# Minibinder edits against a CBS-domain protein from Haliangium ochraceum

Target sequence: MPKVRDIMTEKVITVSPEAQVQHAVWSLSAKGISGAPVQDAEGRVVGVLSRSDLVDTEAHQLVAGDTPVSEAMTAHIWSVHPDAPASDAVLLMVEKEIHRLMVMDEERSLVGVITSMDIMKALVAGHDLRPPGRESMPLPRVSAVQGDS

Starting binder sequence: MDPNEFDKALFKLFKSFFEYFYEFMKLFGDPDSPLYEDAEQLLDLLDYAEEKIKDDDDDDPTPDIGIALRRMIRLIKKFSKSKW

Predicted starting complex, target first:
Amino acid sequence: MPKVRDIMTEKVITVSPEAQVQHAVWSLSAKGISGAPVQDAEGRVVGVLSRSDLVDTEAHQLVAGDTPVSEAMTAHIWSVHPDAPASDAVLLMVEKEIHRLMVMDEERSLVGVITSMDIMKALVAGHDLRPPGRESMPLPRVSAVQGDS
Amino acid sequence: MDPNEFDKALFKLFKSFFEYFYEFMKLFGDPDSPLYEDAEQLLDLLDYAEEKIKDDDDDDPTPDIGIALRRMIRLIKKFSKSKW
């Protein structure tokens, strides 16, 4: 069973809460990153900025580019331990309808980020992410020929 | 947890992620980009695959989810290079 640390992104790119959204978005896009932890000057993680935070679905428009990250970010921090099964991360992301979790150890240190992209890459690479004690099923395949997986 | 429930959760995660990405493309992307046709075809594929997973019907042909995942990753990378 892969653990969160086996598939997470360890090089965590963070953004400042005082940064402008337009600059944060540009930097994340240039690195192929869909979101980042927001970390203050004291090193505390105070939120998460993701591509979904850039869309005001109620107003059907983008957040203004000069908006501070602190105003656009999601202040709720969802996290998992690096030694947790990767399946715990999948289930939490589904339950909370989010695509990014902070990976934090028991001392609340930020040790990585795990994303839906990390999960996709792990599955394509052949990792079995099923919870322990279940029938082996390496990747959901919608069967065309024989049904059982 | 039931293996079928976990597989459904995985699929739900990937479909919802790509739906958010598609909305992001519409808001930030070039409206004339050829990537939209690819993205729309992929959304149709994901919708169809989701129906087959829910139905548990082995008689109907269904797309390979692994191919869809690789297409998602490639399309996201192409968009990230072309518009940011």

The target was a putative signal transduction protein with CBS domains, and the binder was an 84-residue minibinder. The site included helical stretches of the target around Val25, Arg51, Val90 and Met120, along with loops carrying His60, His99 and Arg130. All structures and effects described here were predicted by models, and none was tested experimentally.

Design 1. With L69A, predicted binding rose sharply over the starting design. The original binder, with Leu69 in helix 3, could not be placed on the target with confidence, whereas Ala69 rested against the target's Met120. The shorter side chain may have let the helix lie closer to the target. This became the best design so far.

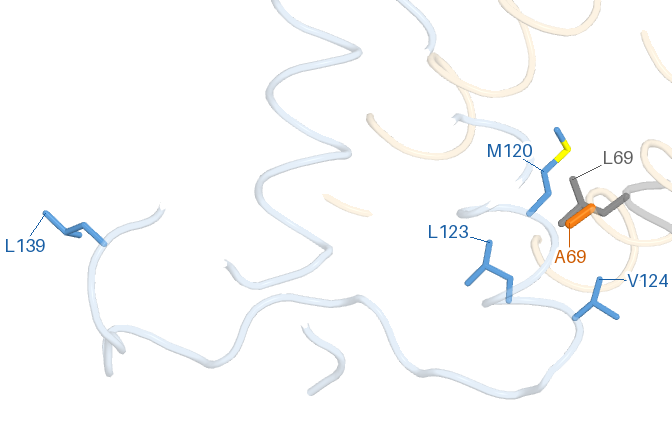
L69A near the target's Met120, Leu123 and Val124, with the old side chain in gray, the new one in orange and target residues in blue. Throughout, dashed lines are the polar contacts of just the one model drawn; the text follows the consensus of the predictions, so the two can differ.

Design 2. Following F28I, the target was predicted to be bound about as well as by the best design so far. Phe28, in helix 1, had touched the target's Val55 and Leu62, while isoleucine reached only Leu62. The binder's Tyr20 also lost a hydrogen bond to the backbone of target Ser52. A smaller hydrophobic residue seemed adequate here, but the edit was not kept.

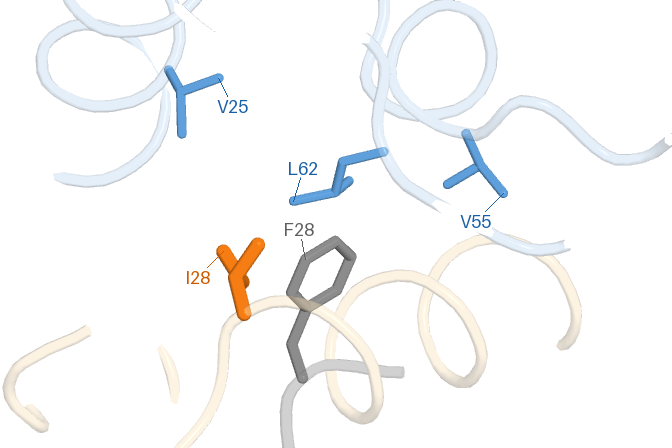
F28I with the target's Val25, Val55 and Leu62.

Design 3. Introduced together, F17E and D56G loosened predicted binding. Phe17, in helix 1, had lain against the target's His99, Ser116 and Met120. Glutamate hydrogen-bonded to Ser116 but no longer reached Met120, and the binder shifted, taking its Leu13 off target His99. Loop position 56 made no lasting contact in either form. Losing the aromatic ring was the likelier cause, although glycine could have loosened the loop. Both edits were dropped.

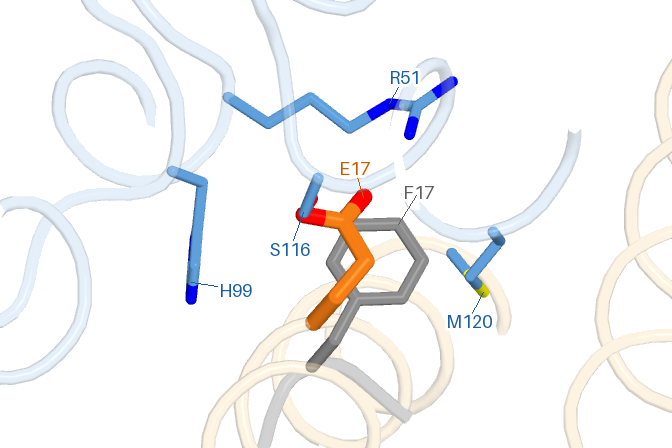
F17E with the target's Arg51, His99, Ser116 and Met120.

Design 4. Given Y20D and W84Q, modelled binding rose. Tyr20, in helix 1, had packed against the target's Arg51 and Ser52 and hydrogen-bonded to their backbone, whereas aspartate only grazed target His99. The binder's last residue stayed clear of the target as either tryptophan or glutamine. The contacts did not explain the gain, and both edits were carried forward.

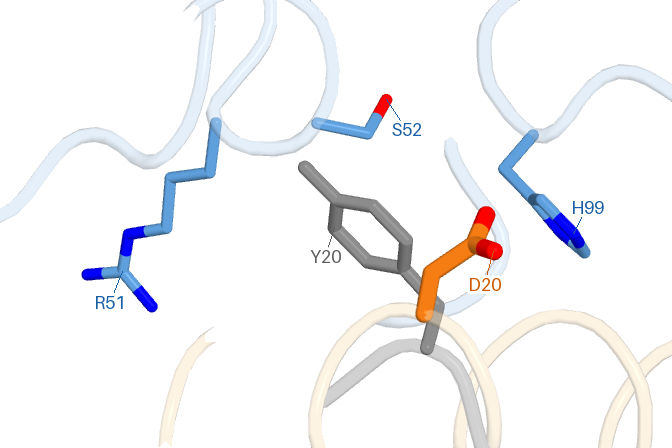
Y20D with the target's Arg51, Ser52 and His99.

Design 5. After A9E, the target was expected to be held about as well as by the best design so far. Ala9, in helix 1, had only brushed the target's Leu91 and Val94, and the longer glutamate packed against both. The extra contact brought no clear benefit, perhaps because it put a charge beside hydrophobic residues. The edit was set aside.

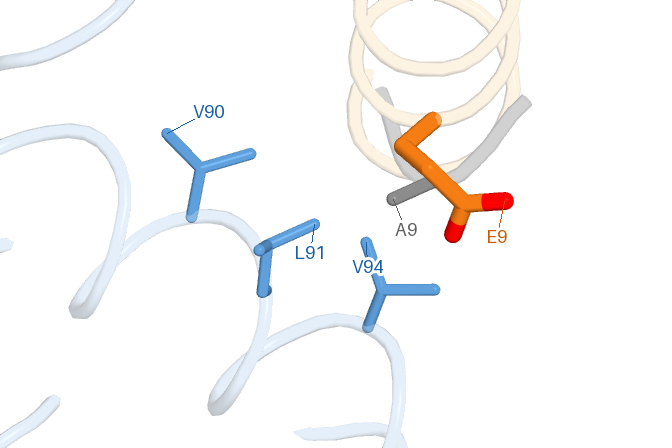
A9E with the target's Val90, Leu91 and Val94.

Design 6. Built into the best design so far, F6D greatly loosened predicted binding. Phe6, near the start of helix 1, had nestled among the target's Ser87, Val90, Leu91, Leu129, Arg130 and Pro131. Aspartate kept only faint contact with Arg130 and Pro131, and the binder's Asp7 lost its salt bridge to Arg130. A short, charged side chain apparently could not replace a ring on this largely hydrophobic patch. Phe6 stayed.

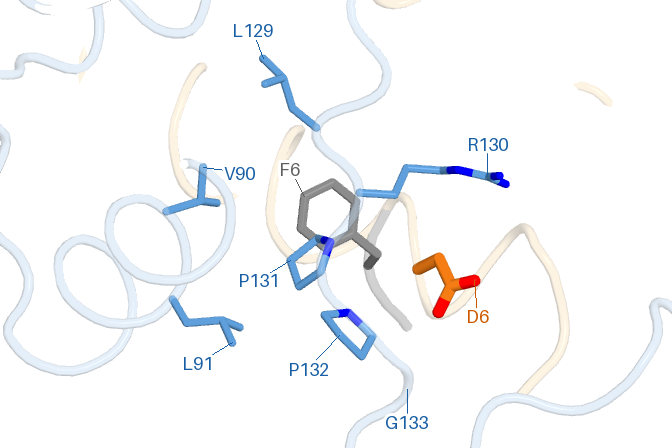
F6D with the target's Val90, Leu91, Leu129, Arg130 and Pro131.

Design 7. With F6V, K12R and F24W, all in helix 1, computed binding dropped. Val6 scarcely reached the target's Leu129 and Pro131, and Arg12 made less contact with target Val94 than lysine had. Trp24 extended the contact of Phe24 with target Arg51 to Val25, Leu54 and Val55. The edits were not separated, but together with F6D the result suggested that position 6 needed bulk as well as hydrophobicity. None was kept.

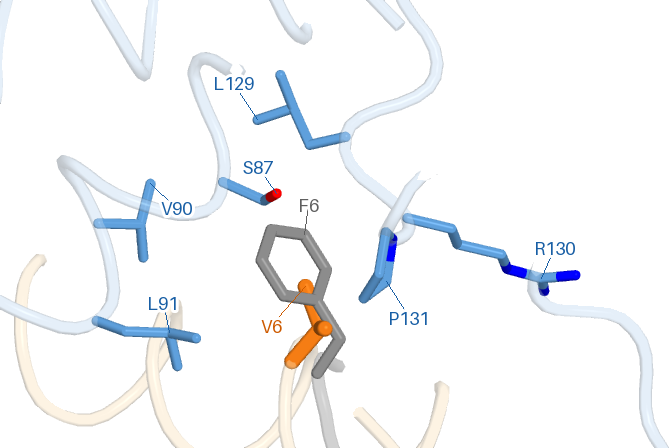
F6V with the target's Val90, Leu91, Leu129, Arg130 and Pro131.

Design 8. Following P3D, A9E and S80E, the target was predicted to be bound better than by the best design so far. In helix 1, Asp3 lay against the target's Arg130, which proline had only skimmed, and Glu9 again packed against target Leu91 and Val94. In helix 3, Glu80 formed a salt bridge with target Arg51, where serine had made no lasting contact. Since A9E alone had changed little, the acids placed beside arginines were the likelier source of the gain. All three edits were carried forward.

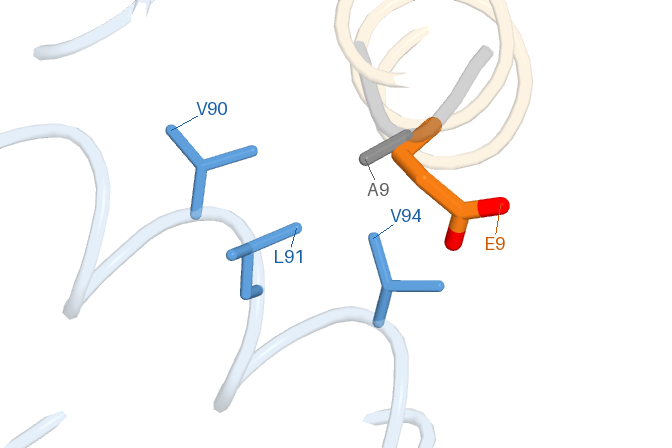
A9E with the target's Val90, Leu91 and Val94.

Design 9. Combined in helix 3, I65M, A69L and R70W greatly weakened modelled binding. Met65 lost the contact that isoleucine had made with the target's Leu123. Leu69 still touched target Met120, and Trp70 replaced arginine against target Val124. Restoring the starting leucine may have crowded this face, in keeping with design 1, though the other edits could have contributed. All were discarded.

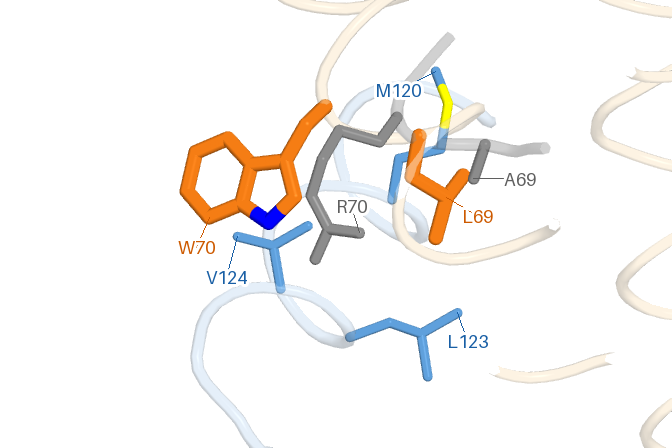
A69L and R70W with the target's Met120, Leu123 and Val124.

Design 10. Given L13F and Q84Y, predicted binding fell. Leu13, in helix 1, had sat among the target's Val90, Met93, Val94, His99 and Ser116. Phenylalanine gained Ile98 but gave up Val90, and binder residues 6, 9 and 10 lost some contact too. Tyr84 reached target Ser29, while the binder's Lys77 came close to the similarly charged target Lys121. The larger ring may have disturbed the seating of helix 1, but its effect was not isolated. Neither edit was kept.

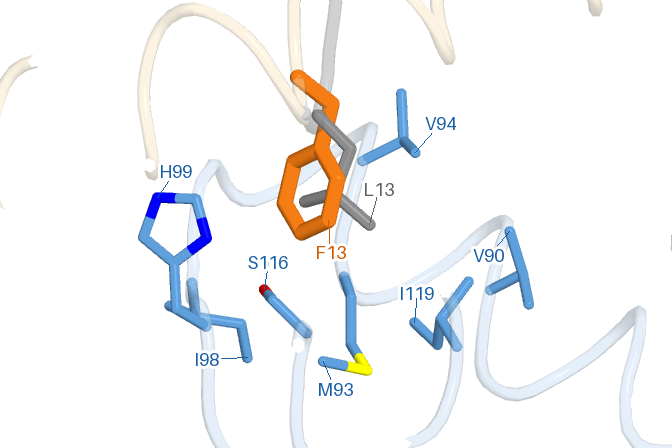
L13F with the target's Val90, Met93, Val94, Ile98, His99 and Ser116.

Design 11. After L10R, the target was expected to be bound far worse than by the best design so far. Leu10, in helix 1, had packed against the target's Val90, Leu123 and Leu129. With arginine there, the binder could no longer be placed reliably. A long, charged side chain probably suited this hydrophobic cluster poorly, and leucine was retained.

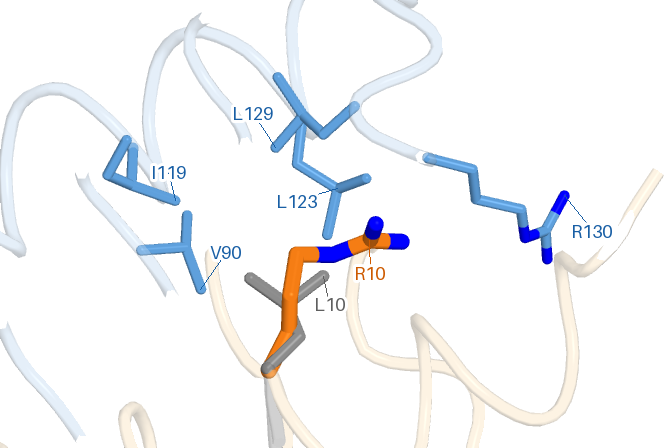
L10R laid onto the earlier design's pose, with the target's Val90, Ile119, Leu123, Leu129 and Arg130.

Design 12. Added to the best design so far, D7E and L10Q loosened predicted binding. Glu7, in helix 1, lost the salt bridge that aspartate had made with the target's Arg130, although the binder's Asp3 formed one instead. Gln10 made only glancing contact with target Val90, Leu123 and Leu129. Alongside L10R, this pointed to a need for a nonpolar residue at position 10. Both edits were dropped.

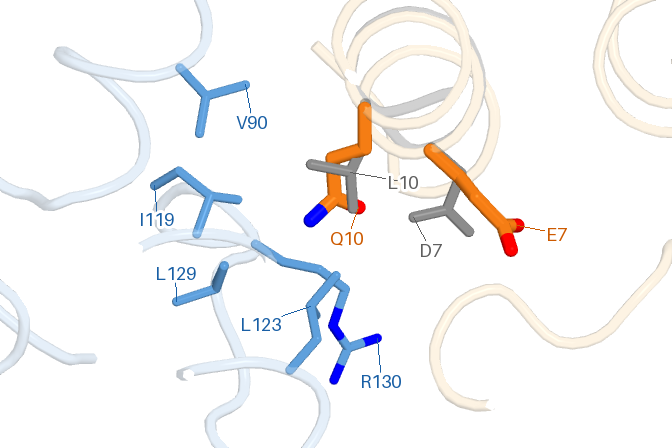
L10Q and D7E with the target's Val90, Leu123, Leu129 and Arg130.

Design 13. With E23Y and A69E, modelled binding dropped steeply. In helix 1, Tyr23 packed against the target's Val55 and hydrogen-bonded to His60, where glutamate had made no lasting contact. In helix 3, Glu69 traded the packing of alanine on target Met120 for light contact with Met120, Leu123 and Val124, and the binder's Ile65 came off Leu123. As with leucine, a larger residue at position 69 seemed the likely problem, here with an added charge. Neither edit was kept.

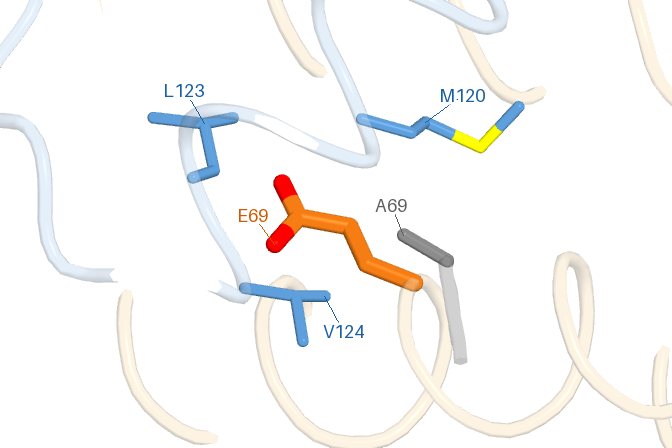
A69E with the target's Met120, Leu123 and Val124.

Design 14. Following F6D and L13M, the target was predicted to be held far less well than by the best design so far. Asp6 again lost the packing against the target's Val90, Leu91 and Leu129. Met13 kept most of leucine's neighbours but exchanged target His99 for Ile119, and the backbone of the binder's Phe17 lost its hydrogen bond to His99. F6D alone had been very costly, so little could be concluded about methionine. Both edits were discarded.

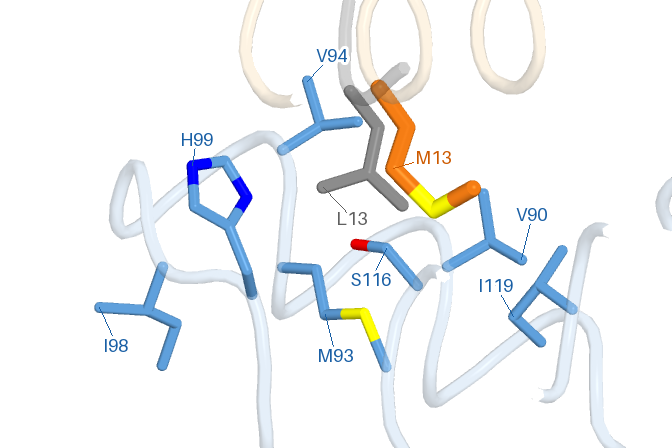
L13M with the target's Val90, Met93, Val94, His99, Ser116 and Ile119.

Design 15. Engineered into helix 1, D7L and L27V tightened predicted binding. Leu7 gave up the salt bridge to the target's Arg130, but the binder's Asp3 took it over. Val27 kept leucine's contact with target Val55 and also met His60, Gln61 and Leu62, while the binder's Phe28 exchanged target Leu62 for Val25. The shorter side chain may have let that target loop settle closer, although the edits were not tried separately. Both were carried forward.

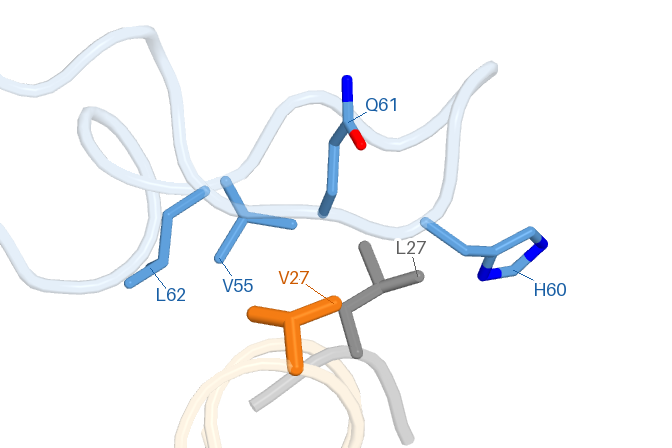
L27V with the target's Val55, His60, Gln61 and Leu62.

Design 16. Given Y36I, M72I and I76V, computed binding stayed about level. Position 36, in helix 2, made no lasting contact with the target before or after. In helix 3, Ile72 kept the contact with the target's Met120, and Val76 kept that with Met117. These positions appeared to tolerate modest hydrophobic swaps, but the edits were not adopted.

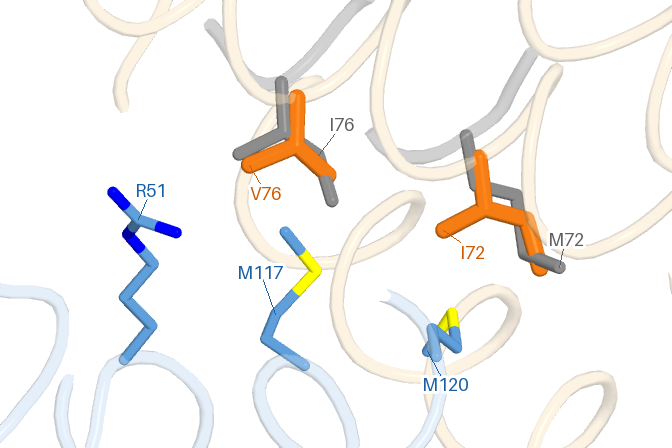
I76V and M72I with the target's Arg51, Met117 and Met120.

Design 17. After E23K and D55A, the target was predicted to be bound about as well as by the best design so far. Glu23, in helix 1, had brushed the target's Val55 and His60, and lysine brushed only Val55. Binder position 55, in helix 2, stayed off the target. Both positions were probably too peripheral for their charge to matter much, and the edits were not kept.

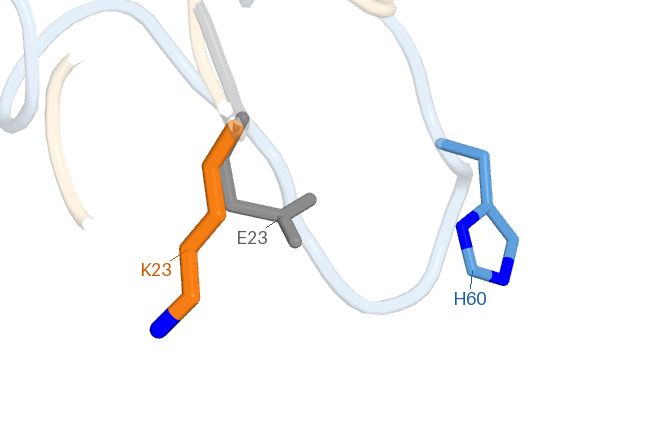
E23K with the target's His60.

Design 15 was the best overall, with a confidently modelled interface and far better predicted binding than the start. It carried P3D, D7L, A9E, Y20D, L27V, L69A, S80E and W84Q.

Final binder sequence: MDDNEFLKELFKLFKSFFEDFYEFMKVFGDPDSPLYEDAEQLLDLLDYAEEKIKDDDDDDPTPDIGIAARRMIRLIKKFEKSKQ

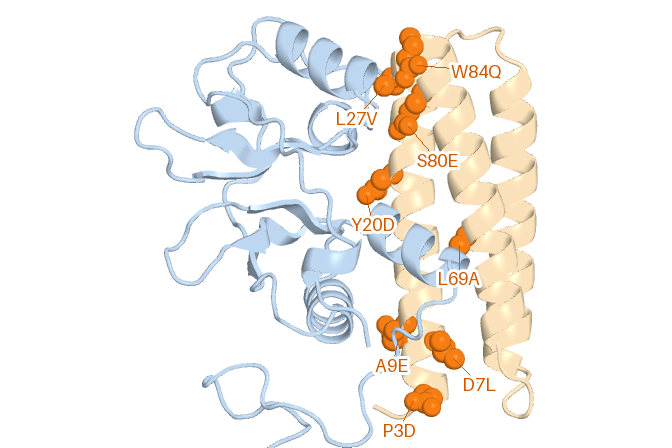
The final complex, with the target in pale blue, the binder in pale orange and side chains that differed from the start as orange spheres.

The predictions favored a binder that laid a largely hydrophobic face, formed by helices 1 and 3, against the target. The clearest preferences were for a large hydrophobic residue such as Phe6 beside the target's Val90, Leu91 and Leu129, and a small one such as Ala69 against target Met120. Position 10 also favored a nonpolar side chain, although Leu10 was not among the main contacts of the final model. Edits made in combination supported keeping the binder's Leu13 near target Met93 and His99, Phe17 near His99 and Met120, Val27 against the His60 loop, and Ile65 on Leu123. Around this core, the better designs paired acidic Asp3 and Glu80 with the target's Arg130 and Arg51, while binder positions 28, 72 and 76 accepted other hydrophobic residues.

The models argued against shrinking or charging binder position 6, placing polar residues at 10 or 17, and enlarging 69 or, less certainly, putting a ring at 13. Extra contacts alone did not reliably improve predicted binding.